Q: Which surface of the target does this nanobody cover? The target is a ribbon-helix-helix domain-containing protein from Pseudomonadota.

Target sequence: MCQIFASTDPELFAPVTRSVRIAGVVTSVRLEAMFWSRLDEIAASQQMPTGRFLSVLYDEVVELRGEIGNFASLLRVICCRHAETSAAAAGRRMLDSSAA

Starting nanobody: QVQLVESGGGSVQAGGSLRLSCAASGSTSSINSMGWYRQAPGKQRELVAAISDDGGTNYADFVKGRFTISRDNAKNTVYLQMNSLKPEDTAVYYCKARKRREGGPYILDSYWGQGTQVTVSS

Predicted structure:
């Protein structure tokens, strides 16, 4: 089995568009399928539907920063930040177990 | 749960100053940001100013340098210094806090105060 980036399953980066209510307006958001999967996981961890999670997140960012330039780009970055946090937590658990 | 109590509202002549305070109590250790909103009769509630736990601030355009938000972490209190007040600043001012959820840094719970009236006469 090839483990190189060029062999990445095309379904992971297939474009997917969902309709989401953003700032009271139904808006189309287009992301690669892998990012939607990660957003669904994050929203589930917050016990809310993904559409509501995105709406609440948008409002929080506008409150703190005054504007959002590219919401899809922000969402992709958030998915990456979440993965880094999850990897760091997993690494700490592995080290603690080894110290036993 | 977080409870917010506003104070410092009142009546002042145009050009005057007021300082609003909002004290947070309850489970305050995870408060990520605090801020002020206002609502005039018949209008939608609008952001005035917000301050995050890293000290970053955001002000509405209508503030134009007249208001300053600050906080005292030791007292879990946020302040809004309002200078050069205008009659159009007349509104109920609401304190808002956002609290971080464990395991989910991307969504914050919102808490609101009861509001304090600010009246600016010509």
């Amino acid at each position: 089995m090839c483990q190189i980036f060029a062999s990445t399953d095309p379904e992971l980066f297939a474009p997917v568009t969902r309709s989401v209510r953003i700032a009271g307006v139904v808006t189309s958001v287009r992301l690669e399928a892998m990012f939607w999967s990660r957003l669904d996981e994050i929203a589930a961890s917050q016990q809310m539907p993904t559409g509501r999670f995105l709406s609440v997140l948008y409002d929080e960012v506008v409150e703190l920063r005054g504007e959002i330039g590219n919401f899809a780009s922000l969402l992709r970055v958030i998915c990456c930040r979440h993965a880094e946090t999850s990897a760091a937590a997993a690494g700490r658990r592995m080290l603690d177990s080894s110290a036993a | 749960q977080v409870q917010l109590v506003e104070s410092g509202g009142g009546s002042v002549q145009a050009g005057g100053s007021l300082r609003l305070s909002c004290a947070a109590s309850g489970s305050t250790s995870s408060i990520n940001s605090m801020g002020w909103y206002r609502q005039a009769p018949g209008k939608q509630r609008e952001l005035v100013a917000a301050i995050s736990d890293d000290g970053g601030t955001n002000y509405a355009d209508f503030v134009k340098g007249r208001f300053t938000i600050s906080r005292d972490n030791a007292k879990n209190t946020v302040y809004l210094q309002m200078n050069s007040l205008k009659p159009e600043d007349t509104a109920v001012y609401y304190c808002k806090a956002r609290k971080r959820r464990e395991g989910g840094p991307y969504i914050l719970d919102s808490y609101w105060g009861q509001g304090t009236q600010v009246t600016v006469s010509s």

A: A mostly helical face. The target's acidic E60 and E63 pair with R98 in the binder's CDR3, while its I42, F53, V56, L57 and H82 lie under the binder's Y106 and I107. Numbering is sequential, not an antibody scheme. All structures and effects on binding here are a model's plausible guesses, not measurements.

Q: Taking that design as the baseline, what is the verdict on G104Y, Y106R and I107T in CDR3?

A: Detrimental, by prediction. In the baseline, G104 grazes target Q46, Y106 rests on I42 and H82, and I107 covers F53, V56 and L57. The variant has no reliable placement; polar replacements at 106 and 107 may suit this largely hydrophobic patch poorly.

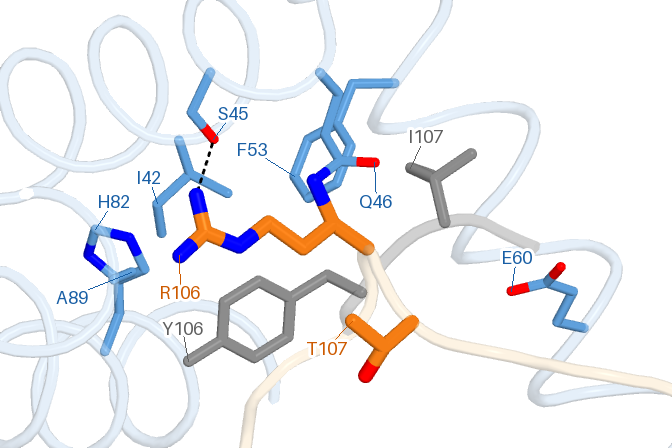
Y106R and I107T, with old side chains gray, new ones orange, and target residues including I42, F53 and H82 blue. These views use one predicted model apiece and draw its polar contacts as dashes; the text goes by what most predictions agree on, which may be fewer bonds.

Q: True or false: the CDR3 edits R98Y, R101N and Y106L would favor binding.

A: False; they are predicted to disfavor it. Tyrosine cannot reproduce R98's salt bridges to target E60 and E63. R101's hydrogen bond to the target's Q46 backbone and Y106's packing are also at stake, but the variant's pose is uncertain.

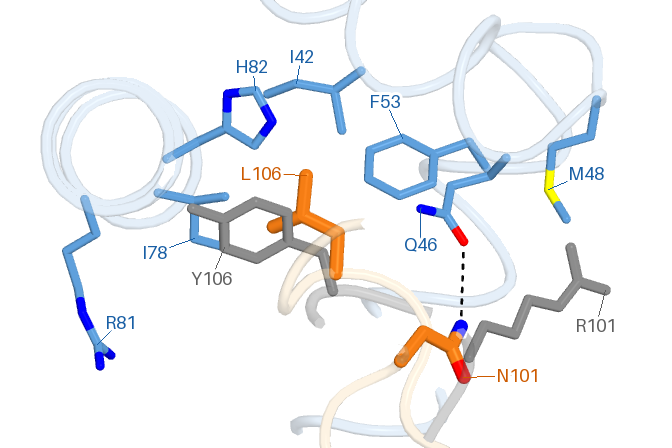
Y106L and R101N near target I42, Q46 and H82.

Q: Does binding survive N58V in CDR2 intact?

A: No, it is expected to weaken. N58 hydrogen-bonds to the backbone of target E63, which valine's side chain cannot do. That is a plausible cause, though no dependable pose supports it.

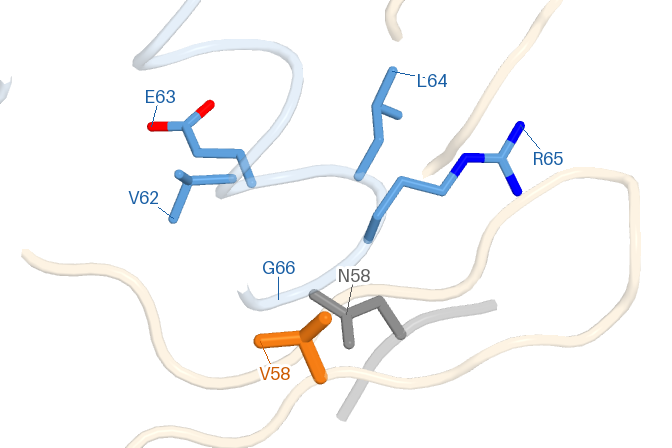
N58V beside target V62 through G66.

Q: Do N58P, G104R and Y106I compromise recognition?

A: Yes, predicted recognition suffers. Proline lacks the amide that bonds to target E63, arginine adds bulk near Q46, and isoleucine removes the ring against I42 and H82. With the docking unresolved, any could contribute.

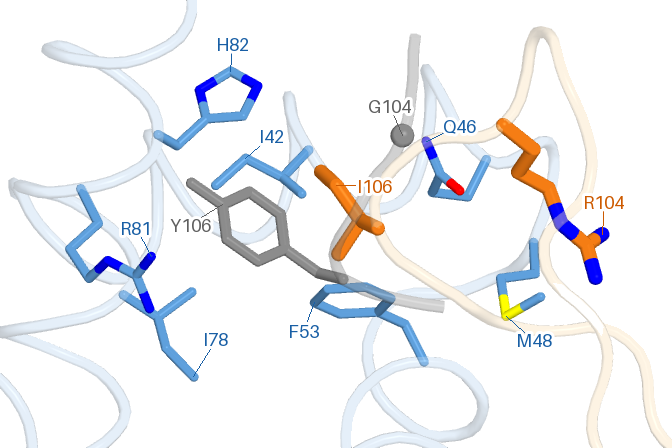
Y106I and G104R near target I42, Q46 and H82.

Q: Will N58F, Y106W and L108R let the binder engage more strongly?

A: No, less strongly in the model, with no clear binding mode. In CDR3, L108 lies against target E60 and hydrogen-bonds to it through its own backbone. Arginine's complementary charge apparently cannot rescue a variant that also loses N58's amide and enlarges the ring at 106.

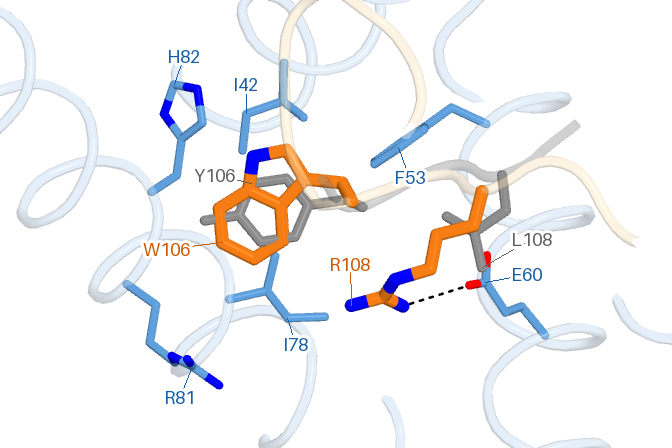
Y106W and L108R near target I42, E60 and H82.

Q: Could S33G, Y106T and I107L cost the binder some grip?

A: Yes, the computed grip loosens. S33 in CDR1 only brushes target E63 and L64, and leucine keeps position 107 hydrophobic. Threonine may be too short to span target I42 and H82, but this variant cannot be placed reliably.

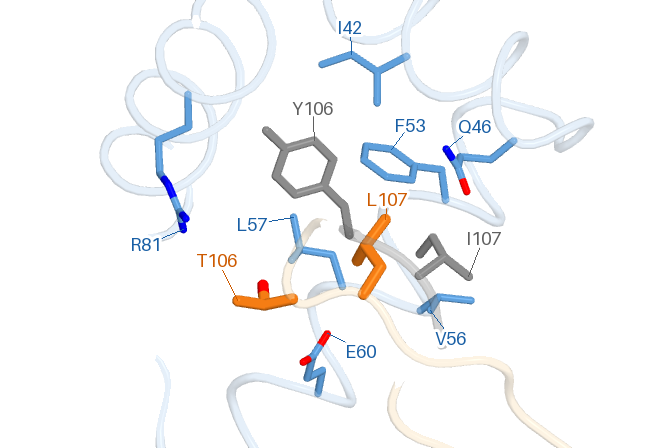
I107L and Y106T near target I42, F53, V56 and L57.

Q: Verdict on R98P, G103E and Y106A, all in CDR3?

A: Predicted to be detrimental. G103 has no lasting contact, but the other edits strip away the charge facing target E60 and E63 and the ring facing I42 and H82. Those losses may explain why no convincing complex emerges.

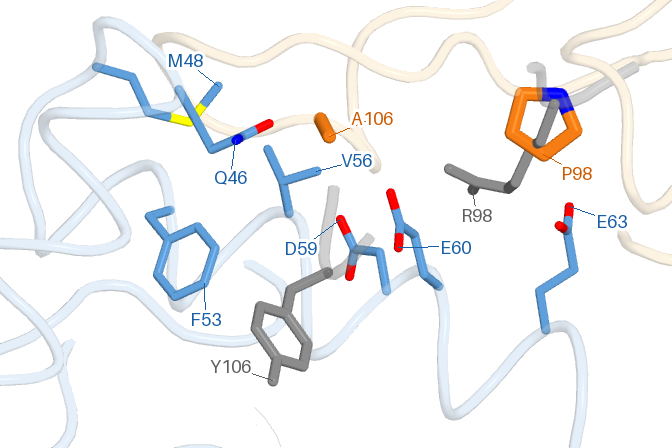
Y106A and R98P, with the variant laid onto the baseline pose, near target F53, E60 and E63.

Q: True or false: S33T alone would favor binding.

A: True, as modelled. Where serine skims target E63 and L64, threonine settles against L64, probably helped by its extra methyl group. This variant becomes the baseline.

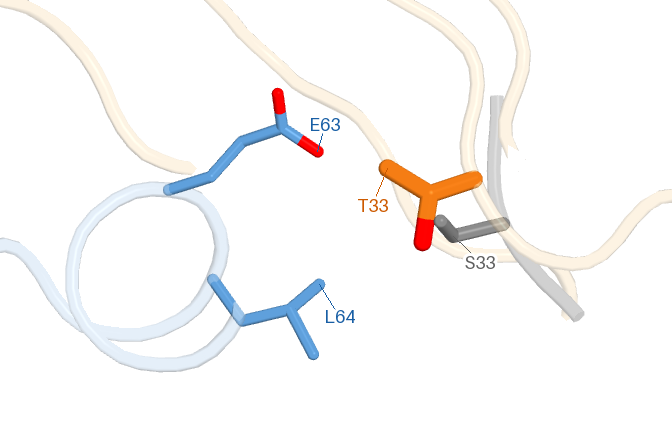
S33T beside target E63 and L64.

Q: Does binding survive S52T, Y106N and L108P intact?

A: No, predicted binding weakens greatly, and the pose is undetermined. S52 in CDR2 merely grazes target L64, whereas Y106 now contacts I42, Q46, F53 and H82, hydrogen-bonding to the last. Losing that ring may be costly, as may proline's lack of a backbone NH to offer target E60.

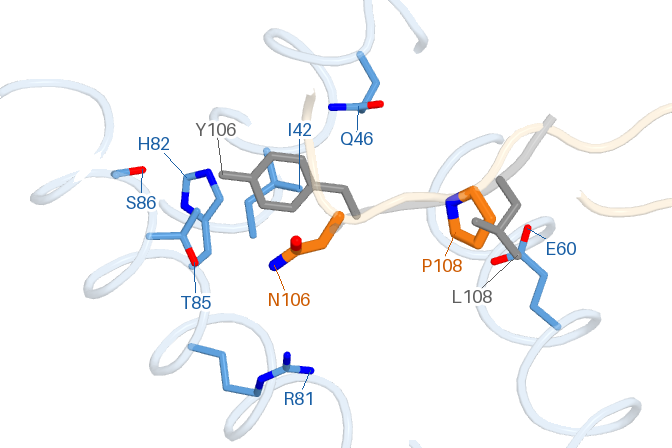
Y106N and L108P near target I42, Q46, E60 and H82.

Q: Do N32M, G104N and I107L compromise recognition?

A: No, predicted recognition improves. Positions 32, in CDR1, and 104 have no steady partner in the baseline; now M32 leans on target L64 and N104 hydrogen-bonds to Q46. L107 keeps isoleucine's contacts with target Q46, M48, F53, V56 and L57, though not E60.

Elsewhere, binder N58 trades target V62 and L64 for G66, and framework L47 leaves target E63. The new packing and hydrogen bonds may outweigh the losses, but no edit earns sole credit. All three join the baseline.

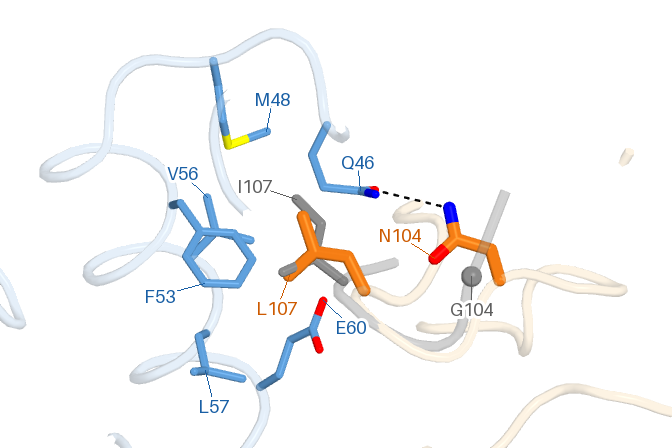
I107L and G104N near target Q46, M48, F53, V56 and L57.

Q: Will T28I, S30G and S52A let the binder engage more strongly?

A: No, far less strongly, by prediction. CDR1 positions 28 and 30 make no stable target contact before or after, and position 52 still just brushes target L64. The contacts do not explain this drop.

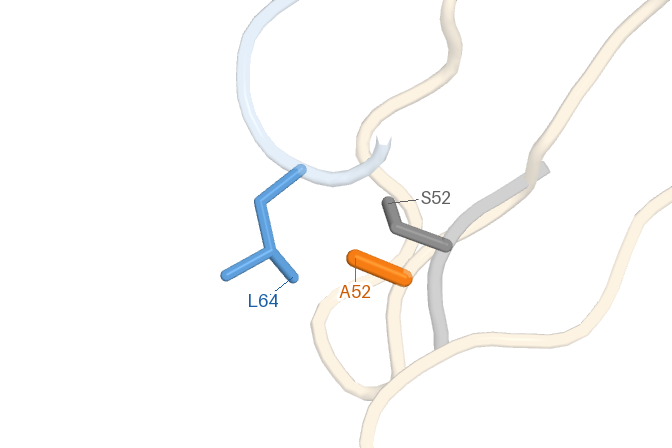
S52A beside target L64.

Q: Could L108W cost the binder some grip?

A: Yes, the modelled grip loosens sharply. Leucine fits against target E60 while its backbone bonds to that glutamate. Tryptophan may be too bulky for this arrangement, although there is no trustworthy pose to show it.

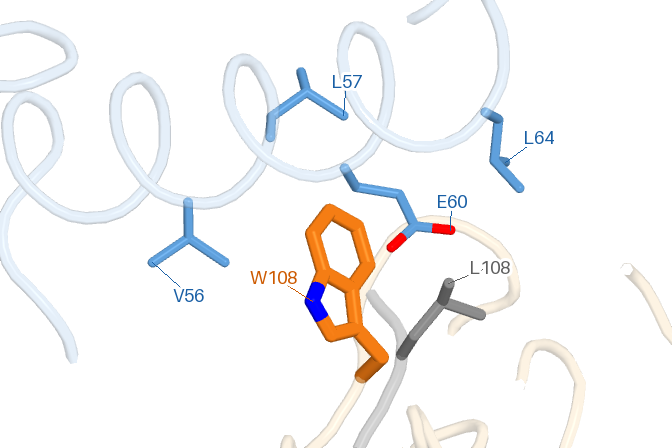
L108W near target V56, L57, E60 and L64.

Q: Verdict on S110P in CDR3?

A: About neutral in the prediction. Neither residue holds a contact with the target, and the loop seems to tolerate proline here. The baseline keeps serine.

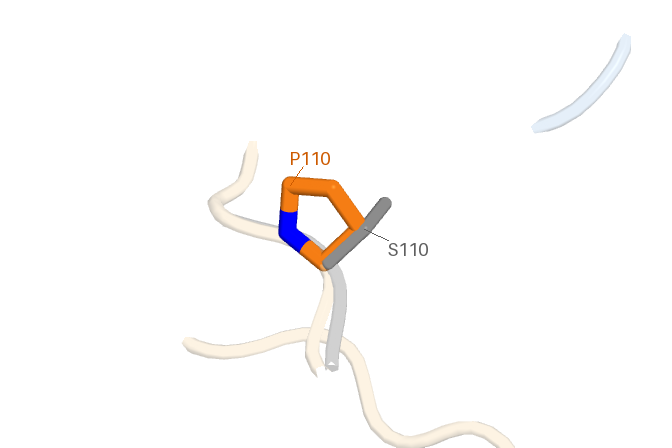
S110P, with no target residue close enough to draw.

Q: True or false: R98A, Y106D and L108T would favor binding.

A: False; they are expected to disfavor it. R98's salt bridges to target E60 and E63 vanish, and the binder docks differently. D106 leaves target I42, Q46 and H82 to touch A72 and form salt bridges with R30 and R76, while T108 exchanges E60 for a backbone bond with S28. The new partners apparently fail to compensate.

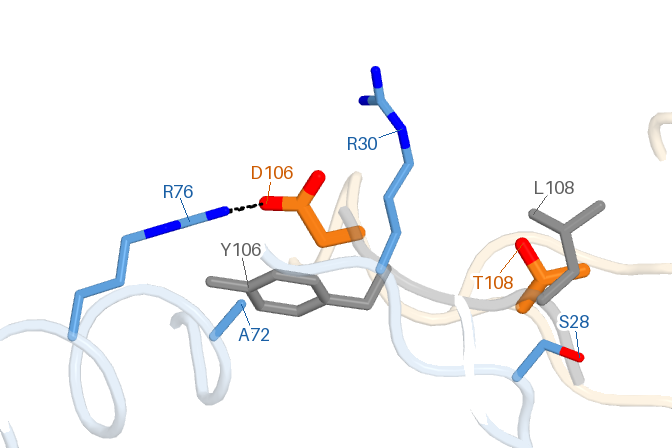
Y106D and L108T, with the old binder laid onto the new pose, near target S28, R30, A72 and R76.

Q: Does binding survive N58Y, R98K and L107A intact?

A: No, computed binding falls steeply, leaving no credible pose. Tyrosine may not reproduce N58's bonds to the target backbone at E63 and G66, and alanine is probably too small to cover M48, F53, V56 and L57. Lysine keeps the charge at 98 but changes its geometry.

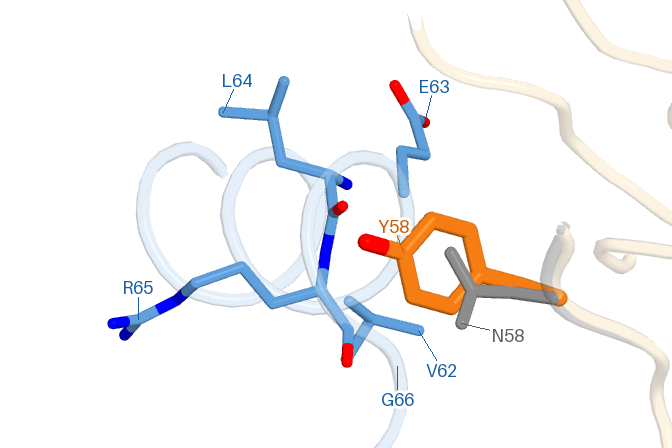
N58Y, with the variant laid onto the baseline pose, beside target V62 through G66.

Q: Do R101N, E102P and S110P in CDR3 compromise recognition?

A: No, modelled recognition improves. R101's hydrogen bond to target Q46 disappears and none of the new residues makes a steady contact, yet binder T33 gains packing and a hydrogen bond with target E63. The benefit may be indirect, perhaps through a stiffer loop. S110P is about neutral alone, so the other edits presumably matter. All three enter the baseline.

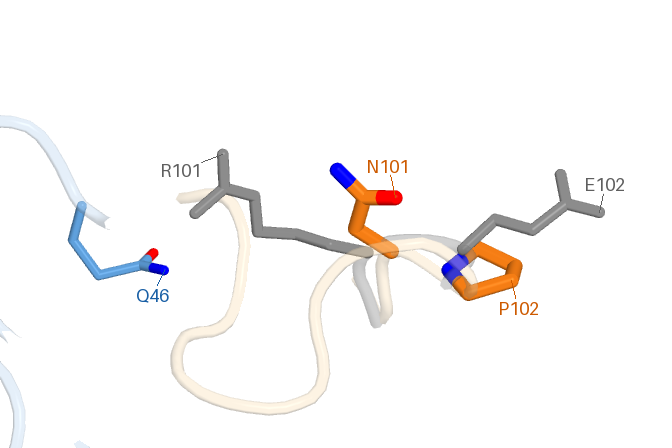
R101N and E102P near target Q46.

Q: Will T33W, R98K and N104Q let the binder engage more strongly?

A: No, far less strongly in the model. W33 still touches target E63 and L64, with its hydrogen bond now going to E63's backbone. K98 keeps both salt bridges but stops packing against E63, and Q104 loses the bond to Q46. Binder A50 and N58 also lose target E63 and G66, respectively. Matching charge seems insufficient without a close fit.

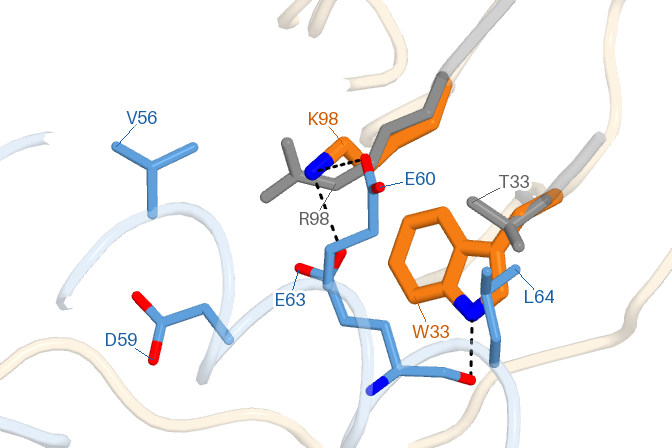
R98K and T33W near target E60, E63 and L64.

Q: Could M32I, T33S and N104S cost the binder some grip?

A: Yes, the predicted grip loosens greatly. I32 grazes target L64 as M32 now does, and S104 retains the bond to Q46, though binder L107 loses contact with that residue. S33 gives up threonine's hydrogen bond to target E63 and its packing against E63 and L64. That is the likeliest cause, given the benefit of S33T alone.

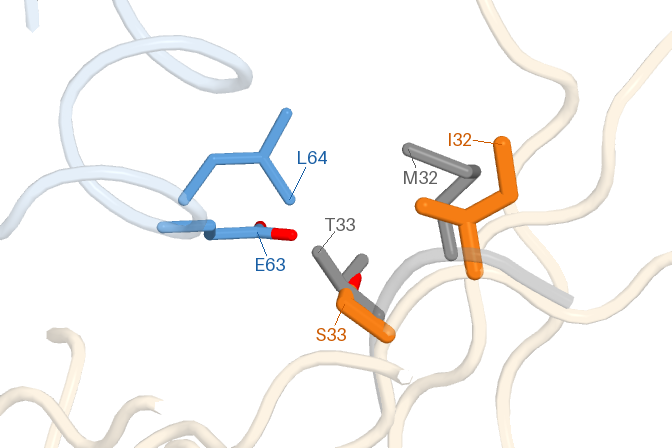
T33S and M32I beside target E63 and L64.

Q: Which design is best overall?

A: The baseline carrying N32M, S33T, R101N, E102P, G104N, I107L and S110P. It is predicted to bind far better than the start, with moderate confidence in its interface.

Final sequence: QVQLVESGGGSVQAGGSLRLSCAASGSTSSIMTMGWYRQAPGKQRELVAAISDDGGTNYADFVKGRFTISRDNAKNTVYLQMNSLKPEDTAVYYCKARKRNPGNPYLLDPYWGQGTQVTVSS

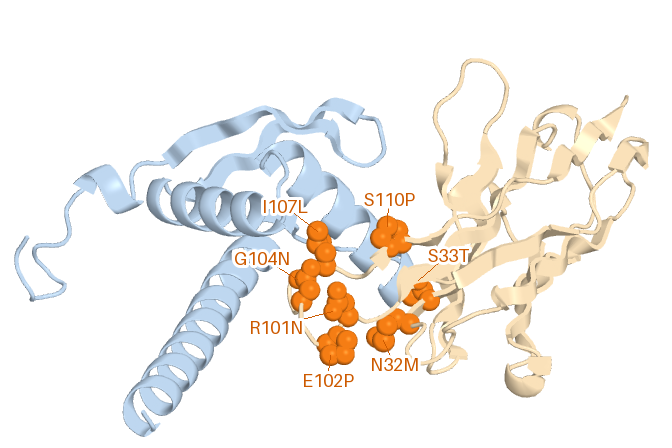
The final complex, with the target pale blue, the binder pale orange and side chains that differ from the start as orange spheres.

Q: What does this target want from a binder?

A: The predictions favor a close fit around target E60 and E63: arginine at binder position 98 for salt bridges, threonine at 33 and framework Y37 for packing and hydrogen bonds, and leucine at 108 with its backbone NH available. Asparagine at 58 suits the target backbone around E63 to G66, and asparagine at 104 reaches target Q46.

On the hydrophobic side, they favor tyrosine at 106 against target I42 and H82, and leucine or isoleucine at 107 over F53, V56 and L57. Every variant replacing R98 or Y106 fares worse, though always with other edits present. The predictions also argue against valine at 58, tryptophan at 108, and combinations that shrink the side chain at 33 or 107.